Target sequence: MKSEAIALANYFVDLAKRDNKPLRQWGLMKRVYITYGFYLALYDKSILDPTVDRVEAWDKGPVITTVQEQFKYYKGDITGKASIGDETPELTDNSVKAVADMVWKRYTGYTDQQLVDLLHREGTPWSLCYRKGANATIPDLYTKTYYLKIVENLRARKANEQ

Starting binder sequence: MDKRDRQKLLFLMLALVLEAARRNGMSVEEAIEEVEKDPGDYAKEVFKRNGIDEGTADELIELVEERFSDMKQSLRNLWNTPVKH

In silico complex, binder last:
């Protein structure tokens, strides 16, 4: 299995505990999706396995279905990691960890609603795909293109500030 | 075409251009001119790599071939507008 979705979710649970920061299922979901997007852009590779993971446009934004299945019963703060059988998936790839760390730092001050709003804006992959009730697929190509533009914008902004 | 379909087409054209720029080591402006030489061929390659089903791909390839040249400036505008994220 090459999917890193659950391991990444568990990594964010660890970071939330480290920082004594509350983490709820939708805030977790959006951080995992954003990390998936940046990783596509930076490494031209997916952390997901399309045979088991789906990326869908739901009312509350992008959803990675395997993560949603593991955390959907939390009504409040997430208090523990997801287990698959006897195992608790953990990230082993340093490149995935590095992108996750960047995402955690970049969005640490965002509320869940602010993350939802960010991902609902016109021109986002979600907005291009969303149809009420359809749970429409968000293609990797749309997500990769969107985050590649963000990465290039960030590089250009840093160059101009020097 | 309606606003949403136009936005999707622009986003798709940006995907073609960014892939070309990355693979060929050229600027985005150079890649726009490169893709314009045969937008359908570039679309076919990108759709194949991304698993877009054949029927949908054929329709989108035709749109890209038809509209790339007249949408170039909109594509430049899209690229040059920062995304706040």
């Amino acid at each position: 299995m090459k999917s890193e979705a659950i391991a990444l979710a568990n990594y964010f649970v660890d970071l939330a505990k480290r920082d004594n920061k509350p983490l709820r299922q939708w805030g977790l979901m959006k951080r995992v999706y954003i990390t998936y997007g940046f990783y596509l852009a930076l490494y031209d590779k997916s952390i997901l396995d399309p045979t088991v993971d789906r990326v869908e446009a739901w009312d509350k934004g992008p959803v990675i279905t395997t993560v949603q299945e593991q955390f959907k019963y939390y009504k409040g703060d997430i208090t523990g990691k997801a287990s698959i059988g006897d195992e608790t998936p953990e990230l082993t790839d340093n490149s995935v960890k590095a992108v996750a760390d960047m995402v955690w730092k970049r969005y640490t001050g965002y509320t869940d609603q602010q993350l939802v709003d960010l991902l609902h804006r016109e021109g986002t992959p979600w907005s291009l795909c969303y149809r009420k009730g359809a749970n429409a697929t968000i293609p990797d190509l749309y997500t990769k293109t969107y985050y590649l533009k963000i990465v290039e914008n960030l590089r250009a902004r840093k160059a101009n500030e020097q | 075409m309606d606003k949403r379909d136009r936005q999707k087409l622009l986003f798709l054209m940006l995907a073609l251009v960014l892939e070309a720029a990355r693979r060929n080591g050229m600027s985005v402006e150079e890649a726009i001119e490169e893709v314009e030489k045969d937008p359908g061929d570039y679309a076919k390659e990108v759709f194949k790599r991304n698993g877009i089903d054949e029927g949908t791909a054929d329709e989108l390839i035709e749109l890209v071939e038809e509209r790339f040249s007249d949408m170039k400036q909109s594509l430049r505008n899209l690229w040059n507008t920062p995304v706040k994220h």

The target is a putative phage-associated protein from Butyricimonas faecihominis, possibly just one domain of it, and the binder is an 85-residue miniprotein. All structures are computed, and every outcome comes from comparing predicted interfaces, with nothing measured.

The site is a largely helical surface. The binder's first helix lies across target Leu128, Leu141, Tyr142, Thr145, Tyr146 and Leu148, with polar contacts near target Glu122 at one end and Lys144 at the other. The binder's fourth helix and tail gather around target Lys149 and reach toward Arg121. Each step changes the current lead, which at first is the starting binder.

## Step 1: The middle of helix 1

Q: Would L14G/A15E/L18Q be a stronger or a weaker candidate for binding the target?

A: Far weaker, the prediction suggests. In the current lead, Leu14 rests on target Thr145, Ala15 on Leu141 and Thr145, and Leu18 on Leu148. The variant cannot be placed reliably, so its contacts are unknown. Replacing this nonpolar face with a helix-loosening glycine and two polar side chains probably removes too much packing.

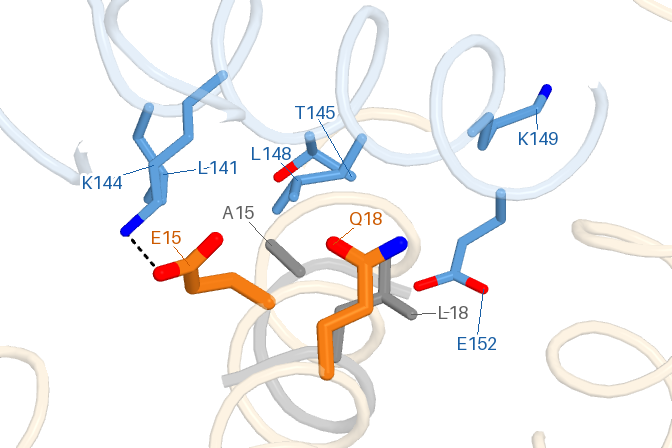
A15E and L18Q near target Leu141, Thr145 and Leu148, with old side chains gray, new ones orange and target residues blue. Each close-up shows one of several predicted models, with close polar atoms joined by dashes; the discussion ignores those that don't recur across predictions.

## Step 2: Hydroxyls at 11 and 15

Q: Does F11Y/A15T make this a weaker binder?

A: Yes, it is predicted to be weaker. Binder Phe11 sits among target Leu128, Tyr142, Thr145 and Tyr146. Tyrosine adds a hydrogen bond to the target's Gly123 backbone but leaves Tyr142, while binder Thr15 trades alanine's packing for a hydrogen bond to Thr145. Binder Lys3 also loses its salt bridge to target Glu122. The new bonds apparently fail to repay these losses.

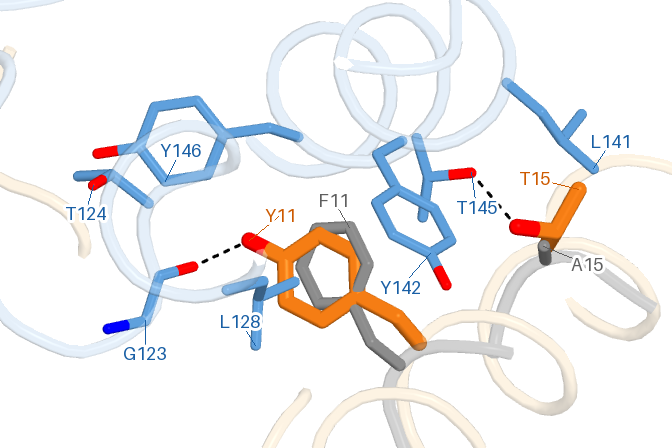
F11Y/A15T beside target Gly123, Leu128, Tyr142 and Thr145.

## Step 3: Charges at 19 and 22

Q: Does E19D/R22K strengthen binding?

A: No, predicted binding stays about the same. Binder Glu19 pairs with target Lys144 but also lies near the like-charged Asp44, and the shorter aspartate engages neither. At binder position 22, lysine replaces arginine's hydrogen bond to the target's Ala41 backbone with a salt bridge to Asp44. Gains and losses may simply cancel.

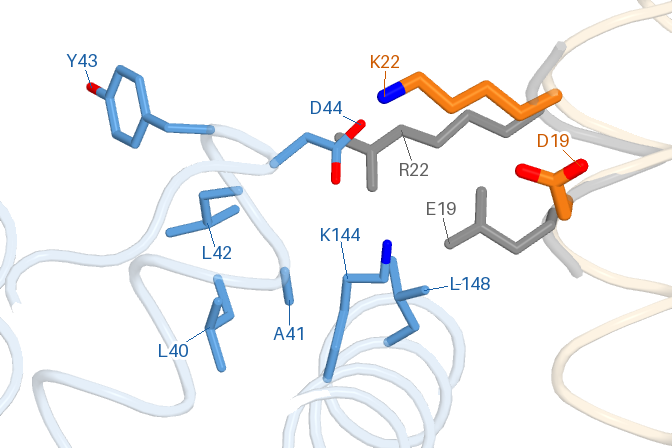
E19D/R22K near target Ala41, Asp44 and Lys144.

## Step 4: Charges at 18 and 22

Q: Does L18K/R22E help or hurt?

A: It hurts predicted binding badly. Binder Lys18 gains a salt bridge to target Glu152 but gives up leucine's packing on Leu148. Binder Glu22 loses the bond to target Ala41 and only grazes Leu148. An exposed ion pair may be a poor substitute for nonpolar contact, though either change could be responsible.

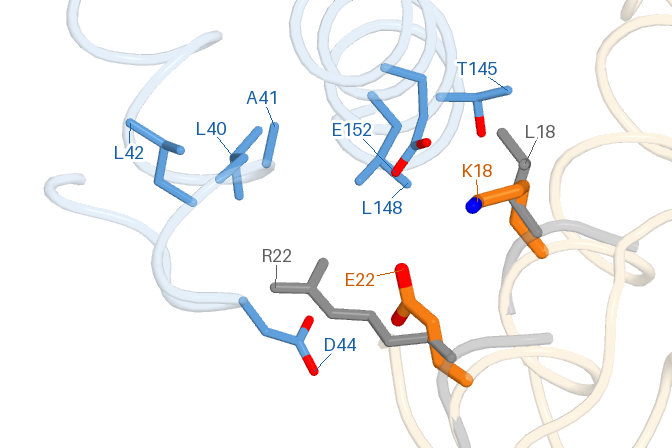
L18K/R22E near target Ala41, Leu148 and Glu152.

## Step 5: Position 23

Q: Would R23Y be a stronger or a weaker candidate?

A: Neither; it seems equivalent in the prediction. Binder position 23 makes no lasting target contact as arginine or as tyrosine, so the aromatic ring probably has nothing to work with.

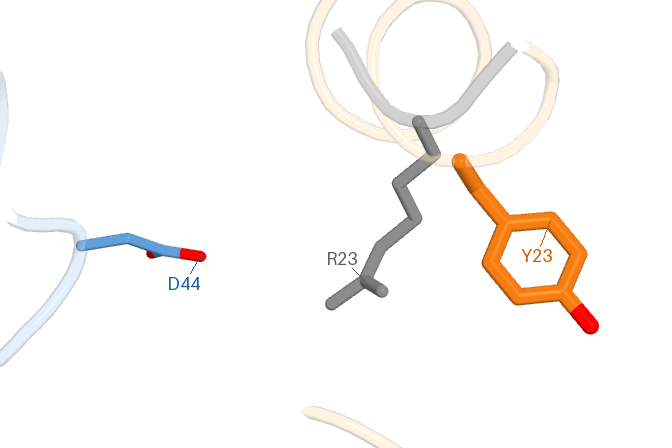
R23Y with target Asp44.

## Step 6: Positions 22 and 84

Q: Does R22H/K84E weaken binding?

A: No, modelled binding is essentially unchanged. Histidine at binder position 22 drops the bond to target Ala41, which suggests that bond is dispensable. Binder position 84 hydrogen-bonds to target Arg121 through its backbone, and that contact survives the charge reversal.

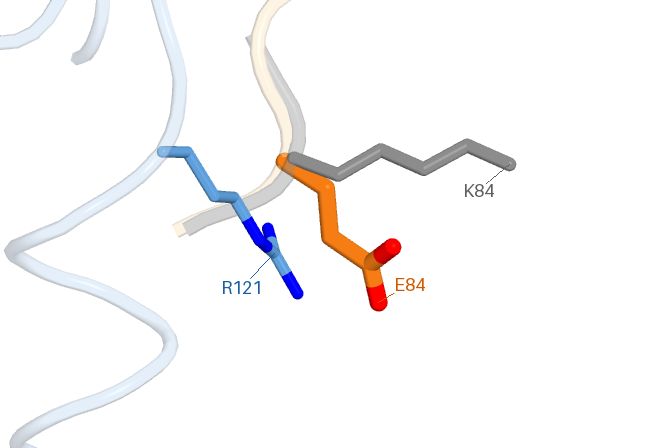
K84E beside target Arg121.

## Step 7: Positions 4 and 18

Q: Does R4M/L18W strengthen binding?

A: No, predicted binding gets much weaker. Binder Arg4 hydrogen-bonds to the backbone of target Ser127, Leu128 and Tyr130. Methionine's side chain cannot donate such bonds and merely leans on Leu128. Binder Trp18 keeps the contact with target Leu148 and adds Glu152. Losing the arginine's bonds is a plausible cause, but the bulky tryptophan may share the blame.

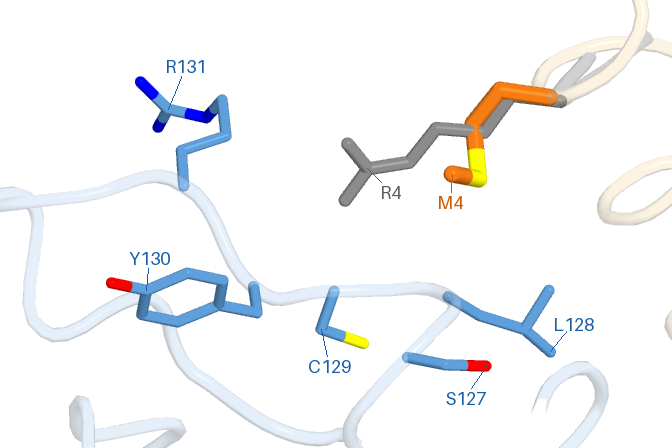
R4M beside target Ser127, Leu128 and Tyr130.

## Step 8: Tryptophan at 15

Q: Does A15W help or hurt?

A: Neither, by the prediction. Tryptophan keeps alanine's contact with target Leu141 but loses Thr145. Binder Val46 and Asn50 come off Leu141, while binder Lys8 and Leu14 pick up target Tyr142 and Lys149. The interface seems able to rearrange around a large residue here, without profiting from it.

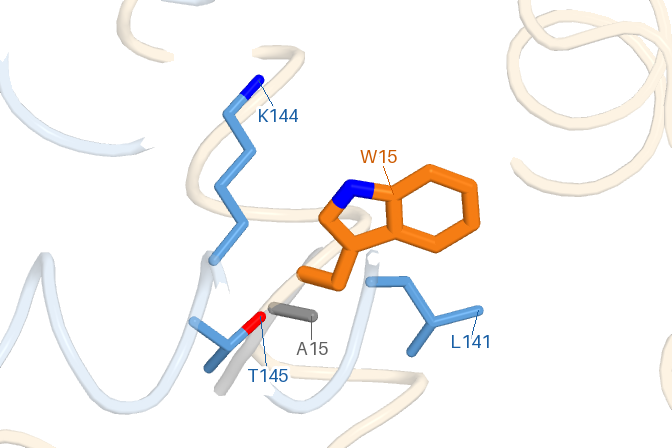
A15W near target Leu141, Lys144 and Thr145.

## Step 9: Positions 8, 15 and 82

Q: Would K8E/A15V/P82W be a stronger or a weaker candidate?

A: Much weaker, the model indicates. In the current lead, Lys8 packs against target Leu128 and bonds to its backbone, Ala15 meets Leu141 and Thr145, and Pro82 brushes Lys149 and Asn153. No dependable binding arrangement emerges for the variant. A reversed charge, a branched residue in the helix or the loss of proline's rigidity could each contribute.

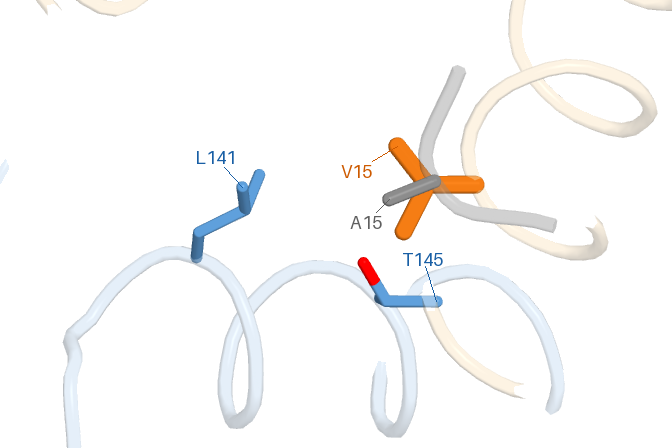
A15V beside target Leu141 and Thr145.

## Step 10: Tryptophan at 84

Q: Does K84W make this a weaker binder?

A: No, predicted binding holds roughly level. The backbone bond to target Arg121 disappears, and the tryptophan only skims Leu118 and Arg121. Next door, binder His85 loses contacts with target Ile34 and Tyr147. This end of the tail appears tolerant.

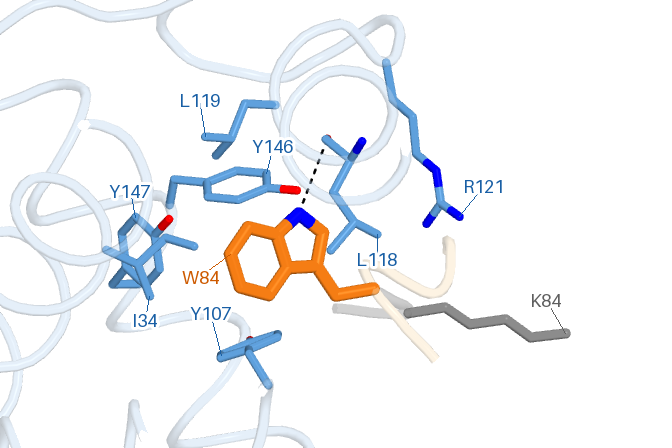
K84W near target Leu118, Arg121 and Tyr147.

## Step 11: Helix 4

Q: Does R67H/L78F strengthen binding?

A: Yes, predicted binding strengthens, and this becomes the current lead. Binder Phe78 keeps leucine's backbone hydrogen bond to target Lys149 and also packs against that residue, whose long carbon chain suits an aromatic ring. Binder position 67 stays clear of the target, so Phe78 is the likelier contributor, though it is not tested alone. Helix 1 contacts also shift: Lys8 gains target Tyr142 and Ala15 loses Thr145.

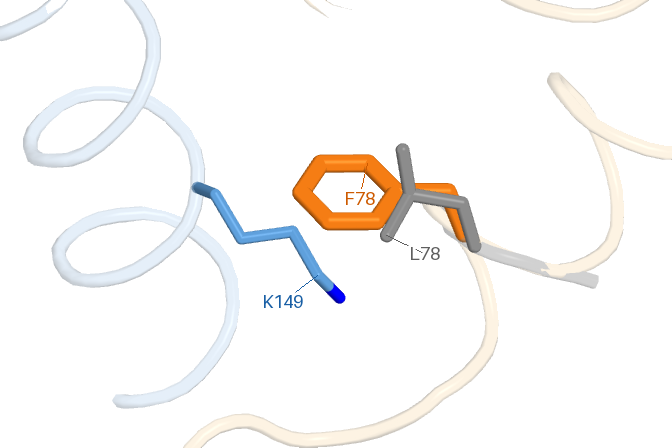
L78F beside target Lys149.

## Step 12: Positions 15 and 22

Q: Does A15V/R22H help or hurt?

A: It hurts considerably in the prediction. Binder Val15 touches target Thr145 as well as Leu141, and His22, replacing an arginine that now has no steady partner, just brushes Asp44. Further along the helix, binder Arg4 and Gln7 lose contacts with target Leu128, and Lys8 with Tyr142.

R22H was tolerated in step 6, so suspicion falls on valine. Since tryptophan is accepted at 15, size alone is an unlikely cause. Valine and threonine both branch next to the backbone, which may strain or displace the helix.

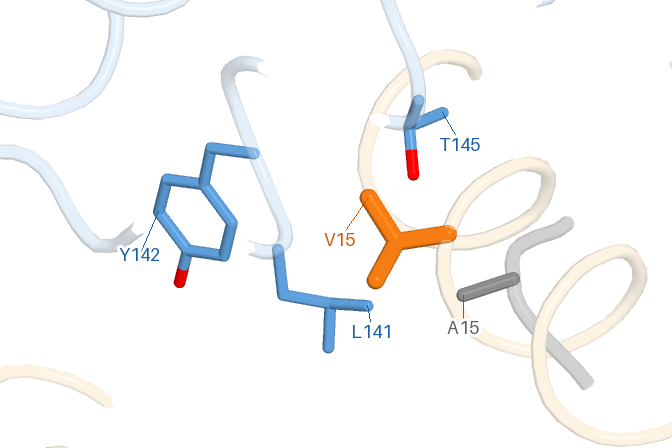
A15V near target Leu141, Tyr142 and Thr145.

## Step 13: Position 3

Q: Would K3R be a stronger or a weaker candidate?

A: Neither; the two are modelled as about equal. Lysine and arginine both form a salt bridge with target Glu122, so either positive side chain seems to serve.

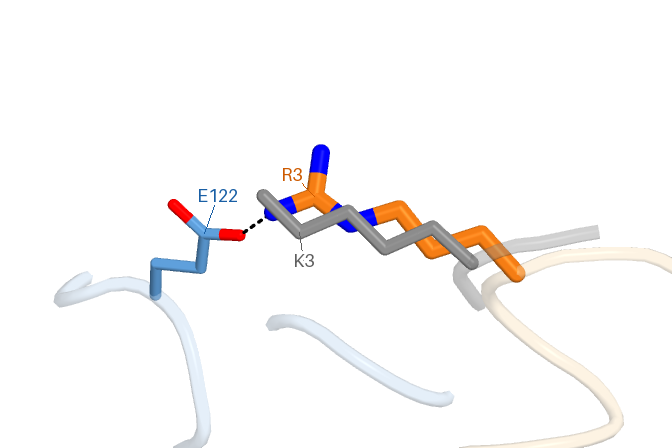
K3R beside target Glu122.

## Step 14: Leucine at 11

Q: Does F11L weaken binding?

A: No, it is predicted to strengthen it, and the variant becomes the current lead. Leucine keeps phenylalanine's contacts with target Tyr142 and Thr145 but gives up Leu128 and Tyr146. In return, binder Arg4 packs against target Leu128, Ala15 regains Thr145, and Asn50 hydrogen-bonds to Lys144. A smaller nonpolar residue may let the whole helix settle better.

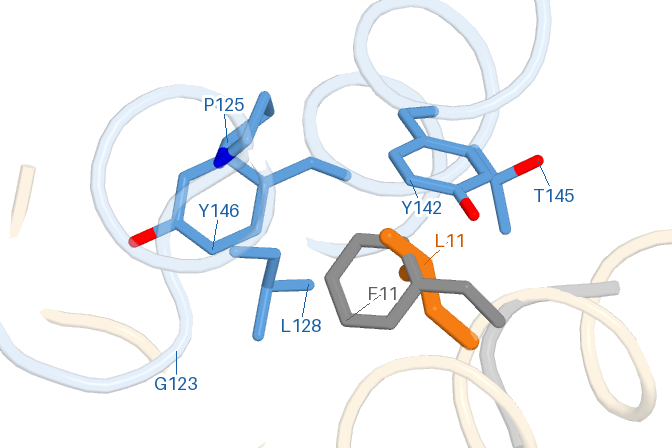
F11L among target Leu128, Tyr142, Thr145 and Tyr146.

## Step 15: Positions 8, 50 and 84

Q: Does K8T/N50D/K84P strengthen binding?

A: Yes, computed binding improves, and all three changes enter the current lead. Binder Thr8 keeps lysine's contact with target Tyr142 but leaves Leu128, which binder Leu11 now reaches. Binder Pro84 rests on target Arg121 in place of the earlier backbone bond.

Binder Asp50 gives up asparagine's contacts with target Leu141 and Lys144. It instead touches target Pro50 and forms a backbone-to-backbone hydrogen bond with Asp140, despite their like charges. Binder Arg49 gains a salt bridge to that aspartate and packs against Leu141. This loop rearrangement may explain the gain, but no single change can be credited.

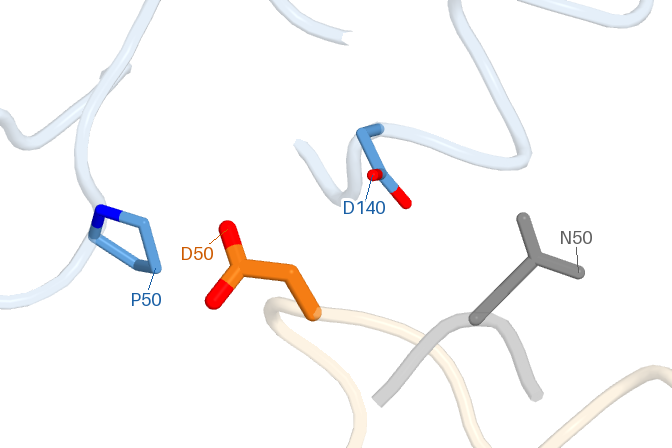
N50D near target Pro50 and Asp140, with the old binder laid onto the new pose.

## Step 16: Positions 79 and 83

Q: Does W79I/V83T help or hurt?

A: Neither, as far as the prediction shows. Binder Trp79 packs against target Lys149 and Glu152 and bonds to Lys149 through its backbone, whereas isoleucine makes only glancing contact. Binder Thr83, shaped much like valine, stays on target Tyr146 and Ile150, keeps a backbone bond to Asn153, and swaps packing on Lys149 for a hydrogen bond. That bond may offset the loss at 79.

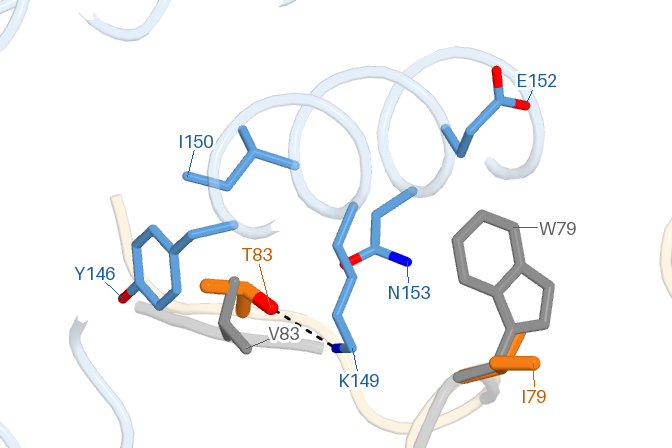
W79I/V83T near target Tyr146, Lys149, Ile150 and Glu152.

## Step 17: Alanines at 51 and 83

Q: Would G51A/V83A be a stronger or a weaker candidate?

A: Weaker, the prediction suggests. Of valine's contacts, binder Ala83 retains only target Tyr146, losing Lys149, Ile150 and Asn153. Binder Ala51 loses glycine's light touch on target Thr137 and Pro139, and nearby binder Arg49 lets go of Asp140 and Leu141. Alanine may be too small at 83, too restrictive for the loop at 51, or both.

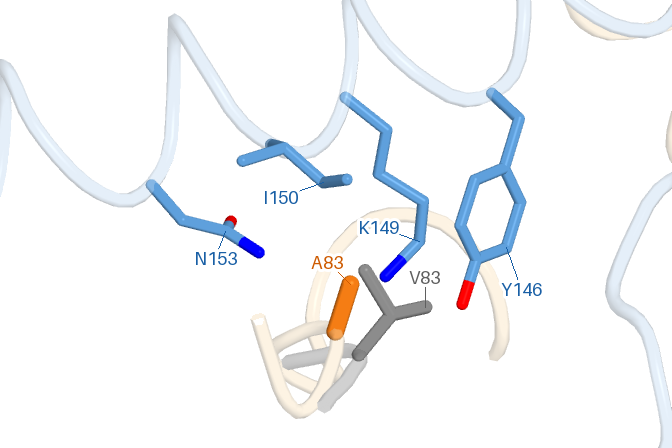
V83A near target Tyr146, Lys149, Ile150 and Asn153.

## What this target wants

The best design is the lead from step 15, carrying K8T/F11L/N50D/R67H/L78F/K84P. Its interface is modelled with confidence, and it is predicted to bind far better than the starting binder.

Final binder sequence: MDKRDRQTLLLLMLALVLEAARRNGMSVEEAIEEVEKDPGDYAKEVFKRDGIDEGTADELIELVEEHFSDMKQSLRNFWNTPVPH

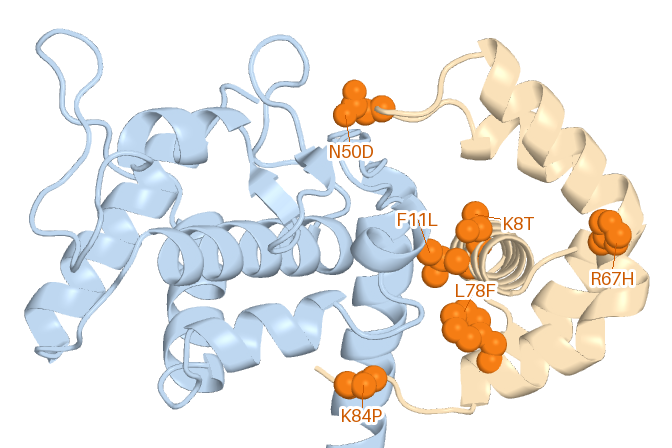
The final complex, with the target pale blue, the binder pale orange and side chains that differ from the start shown as orange spheres.

The predictions favor a nonpolar face on binder helix 1, with Leu11, Leu12, Leu14, Ala15 and Leu18 covering the target from Leu128 and Leu141 to Leu148. Leucine over phenylalanine at 11 is the one gain traced to a single change. At the start of that helix, they favor lysine or arginine at 3 for target Glu122, and keeping Arg4 for the backbone of Ser127 and Tyr130.

The binder's middle loop is favored with Arg49 and Asp50 engaging target Asp140, and with Gly51 retained. Around target Lys149, the best design offers an aromatic ring at 78, backbone hydrogen bonds from 78, 79 and 81, and a valine-sized residue at 83 that reaches Tyr146 and Ile150. Binder positions 23 and 84 appear permissive.

The predictions discourage polar replacements along the nonpolar face, valine or threonine at 15, and replacing Arg4 or Leu18, although these warnings all rest on combined changes. New hydrogen bonds and salt bridges that come at the cost of helix 1's packing are not predicted to pay off.